Tuning an antibody against a YqcC family protein

The target is a YqcC family protein from Cellvibrionales: MTDKHIAVANVLIDIEAALRELQLWETQPPPPEALASTQPFALDTLSFTQWLQFLFLPRMQQMVHQQAELPANCQIASLAEEYFRAQAVSGEALIIQLRRIDTLLNG

The starting antibody Fv, with its heavy (H:) and light (L:) chains each numbered sequentially, is: VH: QVQLVQSGAEVKKPGASVKVSCKAFGYTFTSYNIHWVRQAPGQGLEWVGWISPFNGQTKYAQKFQGRVTMTRDTSISTAYMELSRLRSDDTAVYYCARNVKRFLLRWLDVWGQGTMVTVSS VL: DIQMTQSPSSVSASVGDRVTIACRASQDISIYLNWYQQRPGKAPQLLIYAASNLYSGVPSRFSGSGSGTDFTLTINSLQPEDFATYYCQQSYDALYTFGGGTKLEIK

Structure prediction before any mutation:
Amino acid sequence: MTDKHIAVANVLIDIEAALRELQLWETQPPPPEALASTQPFALDTLSFTQWLQFLFLPRMQQMVHQQAELPANCQIASLAEEYFRAQAVSGEALIIQLRRIDTLLNG
Amino acid sequence: QVQLVQSGAEVKKPGASVKVSCKAFGYTFTSYNIHWVRQAPGQGLEWVGWISPFNGQTKYAQKFQGRVTMTRDTSISTAYMELSRLRSDDTAVYYCARNVKRFLLRWLDVWGQGTMVTVSS
Amino acid sequence: DIQMTQSPSSVSASVGDRVTIACRASQDISIYLNWYQQRPGKAPQLLIYAASNLYSGVPSRFSGSGSGTDFTLTINSLQPEDFATYYCQQSYDALYTFGGGTKLEIK
């Protein structure tokens, strides 16, 4: 496992922890057909935080486990900023971690 | 079938309070915010606020801050809006509506039938 | 609060006409604008979400366009059931606001 893969693995743990702190971690998965969406970000079936929890995190965890080539040109933090503009609570705990993973994947 | 069913019409005197209910059917109640929108006779739509049935968080329009309270009972899939210190210009139809989120997008897709609240002396 | 200004406040038109309704936001709201139709004595119904997307079951004679601050709803070939009041609504932030409405009347 490379240094980059180790660093990404640690940030994925922190992303989950931030989702839990913000009370955005769901205990029930979306229906299988919602998870099977072919649209970018599953934009037809999932909210942003559902996409993070049920598609992004598991895919990244699998890539880290397999030592696969990680994606580049990632800008997830800006999507989170846009999402949290419409929420009652600050998303800063999550946005900080998403900036970390954006930096790692772009570097 | 996704449906929101509201409580019946109310007649109140100035200074009283009213509590309108909105019962959800056909979907997971805790997964979607409930918004409240009112409409005075012959007037446009006025947003009152929303509640998250998941955690009870609320957001209210400035105009209603301090007079409105939104609550929910997840055991019976029901949202409530209570408006206090009623005055004649609170006479309106009060709607509840389900807020759908798709990625960053959001809209009100299913509306209740409305509850007429009349405030008269 | 983000203010939404609709124009005109009312319009008279005939069956078969093309009608355009304008909505302007007091600040840039990107594409976070929805359109609703309200027939007399009925609850509002969603027509268009995210500025230009037709909601399920809405006839193709309805279309929406715009981004930023200026948005339009267009009805091509007006039908008798289209005589109603139309509202725009911003979902850019947590404090939703509606436009004042445009009443479409038969000429």

All structures and effects on binding here are computed, not measured, and reflect how a structure prediction model rates the interface.

What happens with leucine in place of H:Phe103 and asparagine in place of L:Tyr92? The phenylalanine nestles among target Phe41, Leu43, Phe48, Trp51 and Leu79, its backbone hydrogen-bonded to Leu46 and Phe48, while the tyrosine lies against target Arg85. This candidate is predicted to bind far worse than the start and has no reliable pose. Losing two aromatic rings probably removes too much packing surface.

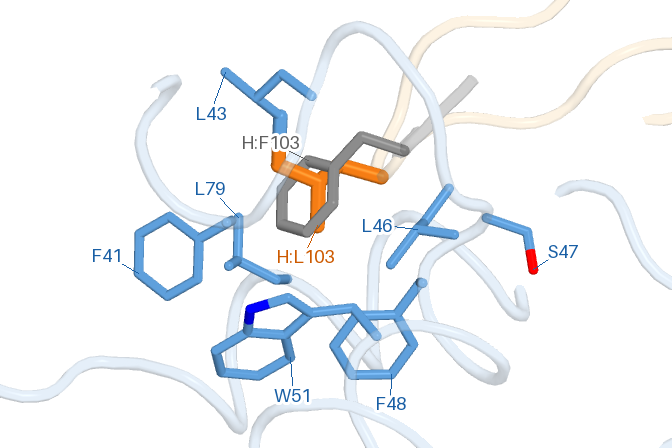
Leucine (orange) in place of H:Phe103 (gray), with target residues including Phe41, Phe48 and Leu79 in blue. Only one of the repeated predictions is pictured each time, with dashes for its possible hydrogen bonds; some don't hold up in repeat predictions, and the text doesn't count them.

How about serine in place of H:Arg102 and lysine in place of H:Arg106? The first arginine touches target Asp44 and Thr45, bonding to the Asp44 backbone; the second rests on target Ala86, near the like-charged Arg85. The pair scores far below the start. No dependable pose emerges, so lost reach and hydrogen bonding are only possible explanations.

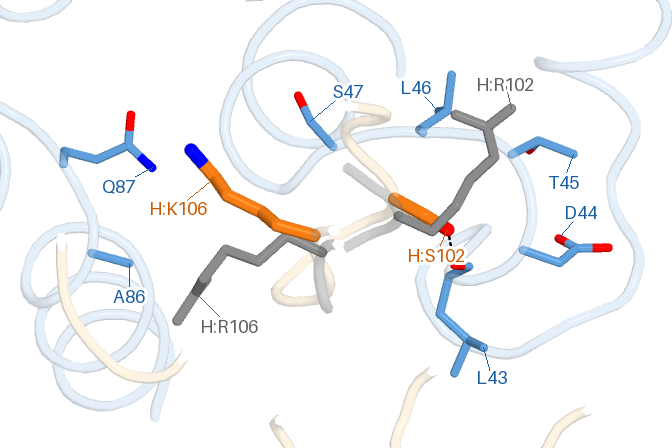
Serine in place of H:Arg102 and lysine in place of H:Arg106, with target Asp44, Thr45 and Ala86.

What of glutamine in place of H:Phe54, which grazes target Gln23, and valine in place of H:Phe103 in the target's hydrophobic pocket? These are expected to reduce affinity sharply. The antibody's placement becomes uncertain, plausibly because valine is too short to fill the pocket.

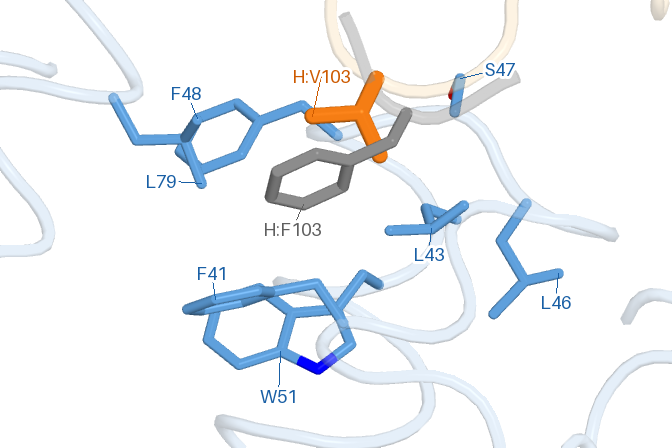
Valine in place of H:Phe103, with target Phe41, Leu43, Phe48 and Leu79.

What follows from tyrosine in place of H:Phe54, phenylalanine in place of H:Leu104, histidine in place of H:Arg106 and asparagine in place of L:Asp93? The leucine fits against target Phe48, Leu79, Glu82 and Tyr83, while the aspartate only skims Arg85 and Ala86. Predicted binding is far worse, with no trustworthy pose. A rigid ring may crowd the leucine's site, though the other substitutions could also matter.

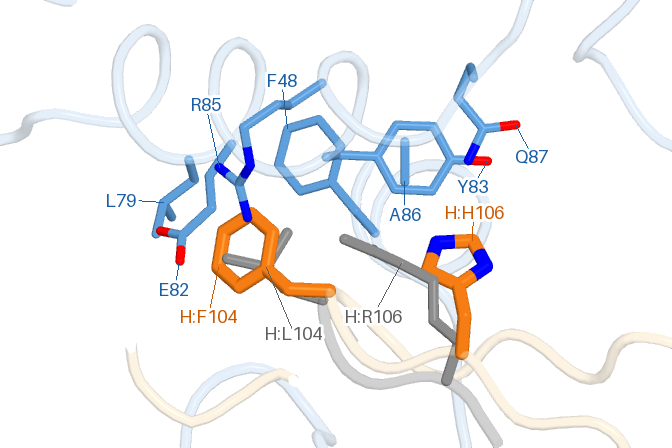
Phenylalanine in place of H:Leu104 and histidine in place of H:Arg106, with target Phe48, Tyr83 and Ala86.

How does the antibody fare with arginine in place of H:Gln57 and glutamine in place of H:Lys101? The original glutamine brushes target Ala88 and Val89, and the lysine hydrogen-bonds to target Gln87. This candidate is predicted to bind better and becomes the current lead.

H:Arg57 bonds to the backbone of target Leu22 and leans on Val89, while H:Gln101 settles against target Ser47 and Tyr83. Nearby, H:Phe54 meets target Glu26 and H:Asn55 bonds to the target's Gln23 backbone, although L:Tyr32 loses its packing against target Glu82. Arginine's reach and glutamine's neutral amide may both help, but their effects cannot be separated.

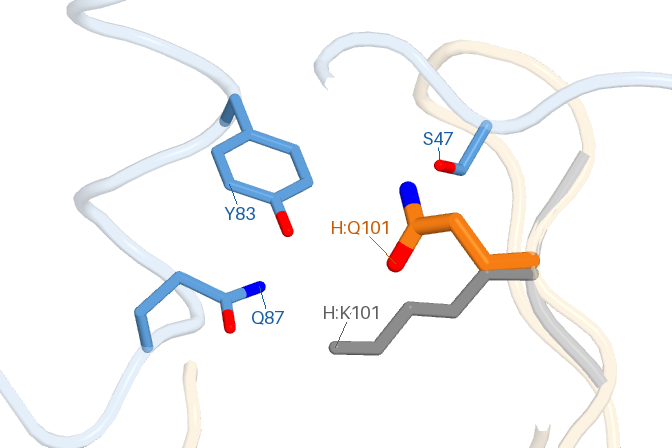
Glutamine in place of H:Lys101, with target Ser47, Tyr83 and Gln87.

What if this lead takes threonine in place of both H:Gln101 and H:Phe103, isoleucine in place of H:Arg102 and methionine in place of L:Ala94? The heavy-chain trio covers the target's pocket and adjoining loop, and the alanine touches target Ala86. The result scores far below the current lead and lacks a convincing pose. Three consecutive beta-branched residues may distort the binding loop while leaving the pocket underfilled.

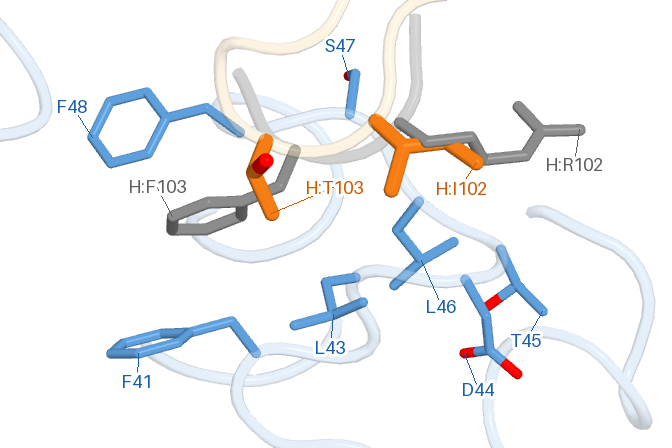
Threonine in place of H:Phe103 and isoleucine in place of H:Arg102, overlaid on the earlier pose beside target Phe41, Asp44 and Phe48.

And aspartate in place of H:Asn33, glutamine in place of H:Arg57, glutamate in place of H:Gln101 and proline in place of H:Arg106? The asparagine has no stable target contact; the others touch target Val89, Tyr83 and Ala86, respectively, among their contacts. The combination is predicted to diminish binding greatly. Without a credible pose, the suspects include the lost reach of H:Arg57, a poorly accommodated charge and proline's constraint on the loop.

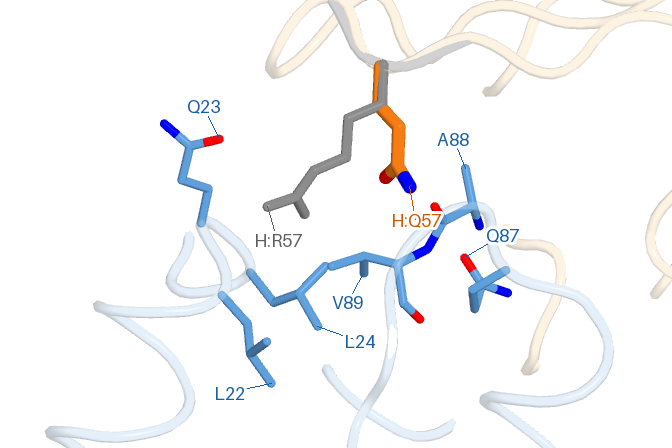
Glutamine in place of H:Arg57, overlaid on the earlier pose beside target Leu22, Ala88 and Val89.

What comes of histidine in place of H:Tyr32, aspartate in place of H:Asn33, methionine in place of H:Ile34 and threonine in place of L:Asn53? None of the originals consistently touches the target. The set is expected to enhance affinity, and all four substitutions carry forward. The new residues make no lasting target contact either, so contacts do not explain the gain. An indirect effect on loop shape is possible.

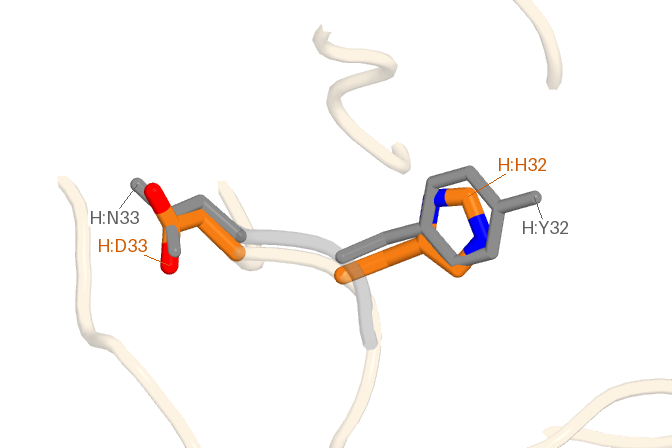
Histidine in place of H:Tyr32 and aspartate in place of H:Asn33, with no target residue near enough to draw.

What about leucine in place of H:Phe54, alanine in place of H:Arg102, tryptophan in place of H:Leu104 and lysine in place of L:Tyr32? On the target, the phenylalanine touches Glu26, the arginine Asp44 and Thr45, and the leucine Phe48, Glu82 and Tyr83; the tyrosine hydrogen-bonds to Glu82. This candidate is predicted to bind worse than the current lead.

H:Leu54 adds target Leu24, but H:Ala102 keeps only Asp44, and H:Trp104 trades Phe48 and Tyr83 for Leu79. L:Lys32 forms a salt bridge with target Glu82 while approaching the positive Arg85. H:Phe103 also loses its backbone bond to target Phe48, suggesting a loop shift that new contacts elsewhere cannot offset.

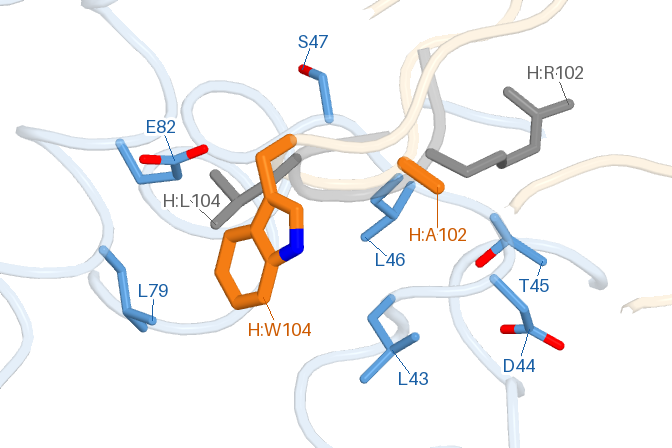
Alanine in place of H:Arg102 and tryptophan in place of H:Leu104, with target Asp44, Leu79 and Glu82.

How do alanine in place of H:Pro53 and glycine in place of H:Asn55 compare? The proline has no regular target partner, while the asparagine touches target Gln23 and bonds to its backbone. The pair is predicted to boost binding and joins the current lead.

H:Ala53 still has no partner, and H:Gly55 only grazes Gln23. Elsewhere, H:Arg57 gains packing with target Ala88, H:Gln101 bonds to Gln87 and L:Tyr32 again rests on Glu82, though H:Arg102 lets go of Asp44. A more flexible loop may let the antibody seat itself better.

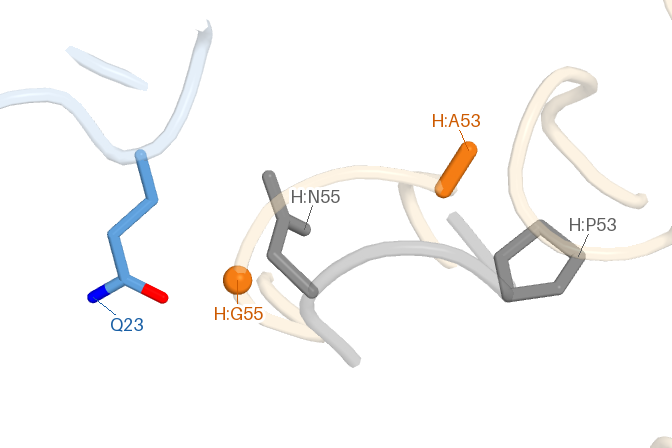
Glycine in place of H:Asn55 and alanine in place of H:Pro53, with target Gln23.

What is the effect of glycine in place of H:Ser31 and serine in place of H:Gly55? The originals lightly touch target Glu26 and Gln23, respectively. The candidate scores below the current lead. H:Gly31 makes no persistent contact and H:Ser55 still skims Gln23. H:Arg57 gains a bond to Gln23, but packing is lost at target Leu24, Ala88 and Glu82, perhaps because that seating depends on glycine's backbone freedom at H:55.

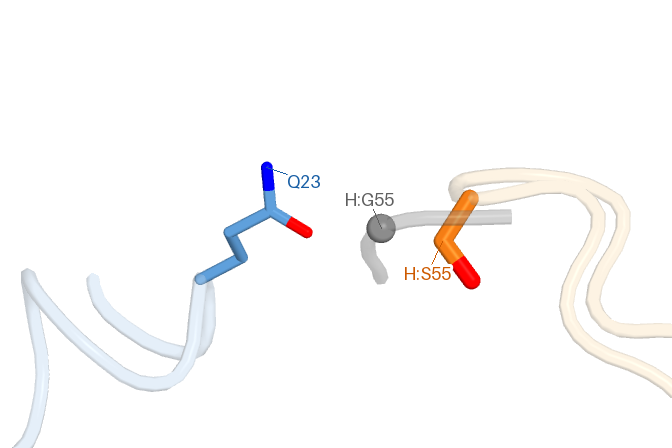
Serine in place of H:Gly55, with target Gln23.

Where do phenylalanine in place of H:Arg102, glutamate in place of H:Phe103, alanine in place of L:Tyr92 and asparagine in place of L:Asp93 take the design? The heavy-chain pair contacts target Thr45 and the pocket, and the light-chain pair lies by target Arg85. Expected affinity falls steeply, and the pose is unresolved. Putting a negative charge into a hydrophobic pocket is a likely cost.

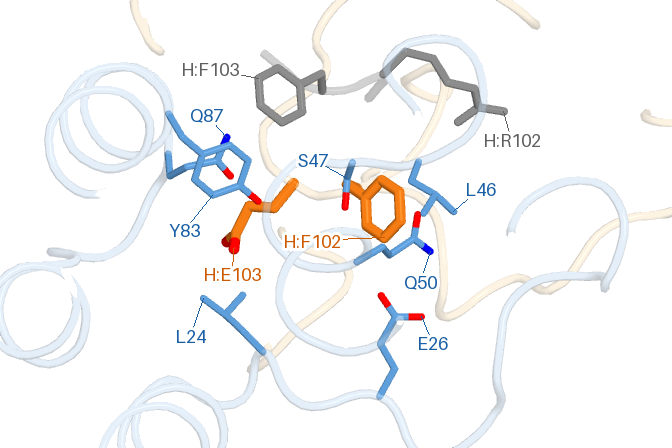
Glutamate in place of H:Phe103 and phenylalanine in place of H:Arg102, overlaid on the earlier pose with target Leu46, Ser47 and Tyr83.

What happens with arginine in place of L:Tyr32 and aspartate in place of L:Tyr92? These tyrosines lie against target Glu82 and Arg85, respectively, each with a hydrogen bond. The candidate is predicted to bind far worse. Both new residues form salt bridges with those partners, yet L:Arg32 also sits near Arg85 and L:Asp92 near Glu82. Repulsion and the cost of stripping water from charges probably outweigh the attraction.

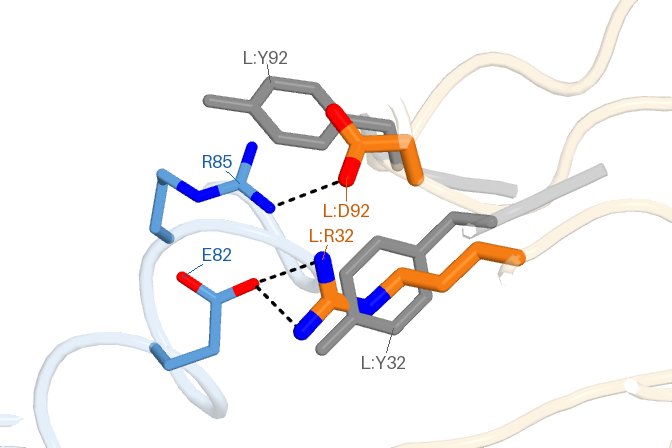
Aspartate in place of L:Tyr92 and arginine in place of L:Tyr32, with target Glu82 and Arg85.

How about valine in place of H:Lys59, which rests on target Ala88, and glutamine in place of L:Tyr92, the partner of target Arg85? This scores far below the current lead. H:Val59 keeps the Ala88 contact, whereas L:Gln92 loses both packing and backbone bonding to Arg85 and merely brushes Ala86. The missing tyrosine is thus the likelier cause.

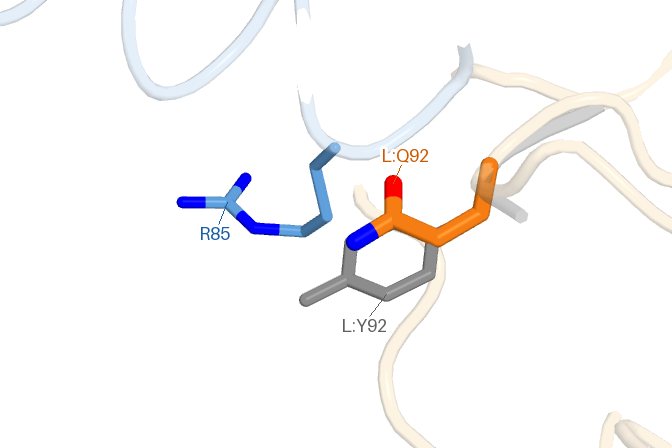
Glutamine in place of L:Tyr92, with target Arg85.

What of isoleucine in place of H:Lys59, serine in place of H:Gln101, asparagine in place of H:Phe103 and histidine in place of H:Arg106? Their target contacts include Ala88, Gln87, the pocket and Ala86, respectively. These substitutions are predicted to diminish binding severely. No reliable pose shows why, but a small polar amide seems ill suited to the pocket.

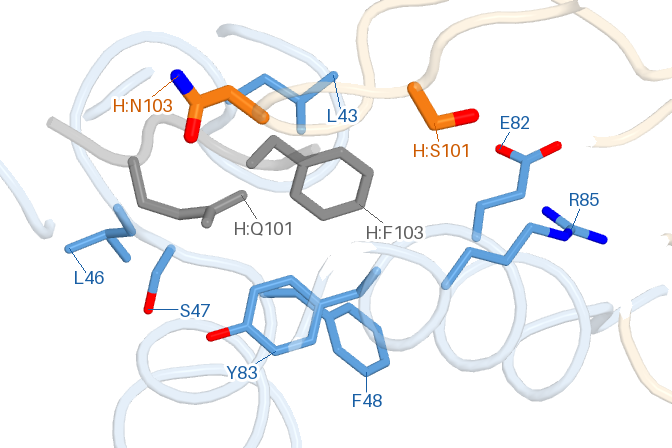
Asparagine in place of H:Phe103 and serine in place of H:Gln101, with target Leu43, Phe48 and Tyr83.

The best design overall carries H:His32, H:Asp33, H:Met34, H:Ala53, H:Gly55, H:Arg57, H:Gln101 and L:Thr53. It has a confidently modelled interface and is predicted to bind far better than the start.

Its sequence is: VH: QVQLVQSGAEVKKPGASVKVSCKAFGYTFTSHDMHWVRQAPGQGLEWVGWISAFGGRTKYAQKFQGRVTMTRDTSISTAYMELSRLRSDDTAVYYCARNVQRFLLRWLDVWGQGTMVTVSS VL: DIQMTQSPSSVSASVGDRVTIACRASQDISIYLNWYQQRPGKAPQLLIYAASTLYSGVPSRFSGSGSGTDFTLTINSLQPEDFATYYCQQSYDALYTFGGGTKLEIK

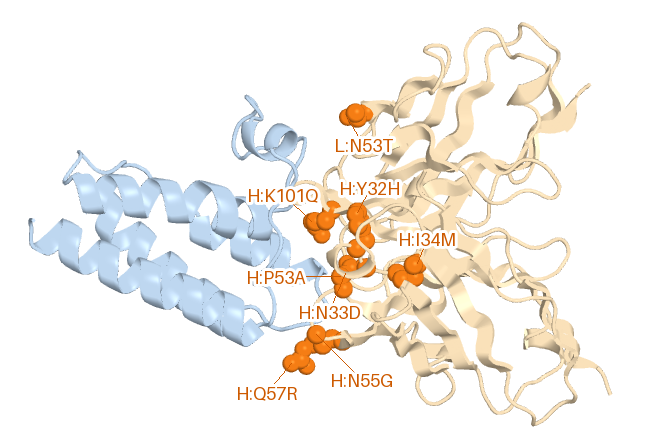
The final complex, with the target pale blue, the antibody pale orange and side chains that differ from the start as orange spheres.

What does this target want? Since substitutions always come in groups here, single-position lessons are inferences. The predictions favor a hydrophobic center, with H:Phe103 among target Phe41, Leu43, Phe48 and Leu79, its backbone bonds intact, and a modestly sized H:Leu104 beside it. Around that center they favor neutral H:Gln101, long arginines at H:57, H:102 and H:106, and small residues at H:53 and H:55. Against target Glu82 and Arg85, they prefer tyrosines at L:32 and L:92.

They disfavor smaller or polar residues at H:103, bulky rings at H:104, and exchanging those light-chain tyrosines for charges, even charges that form salt bridges.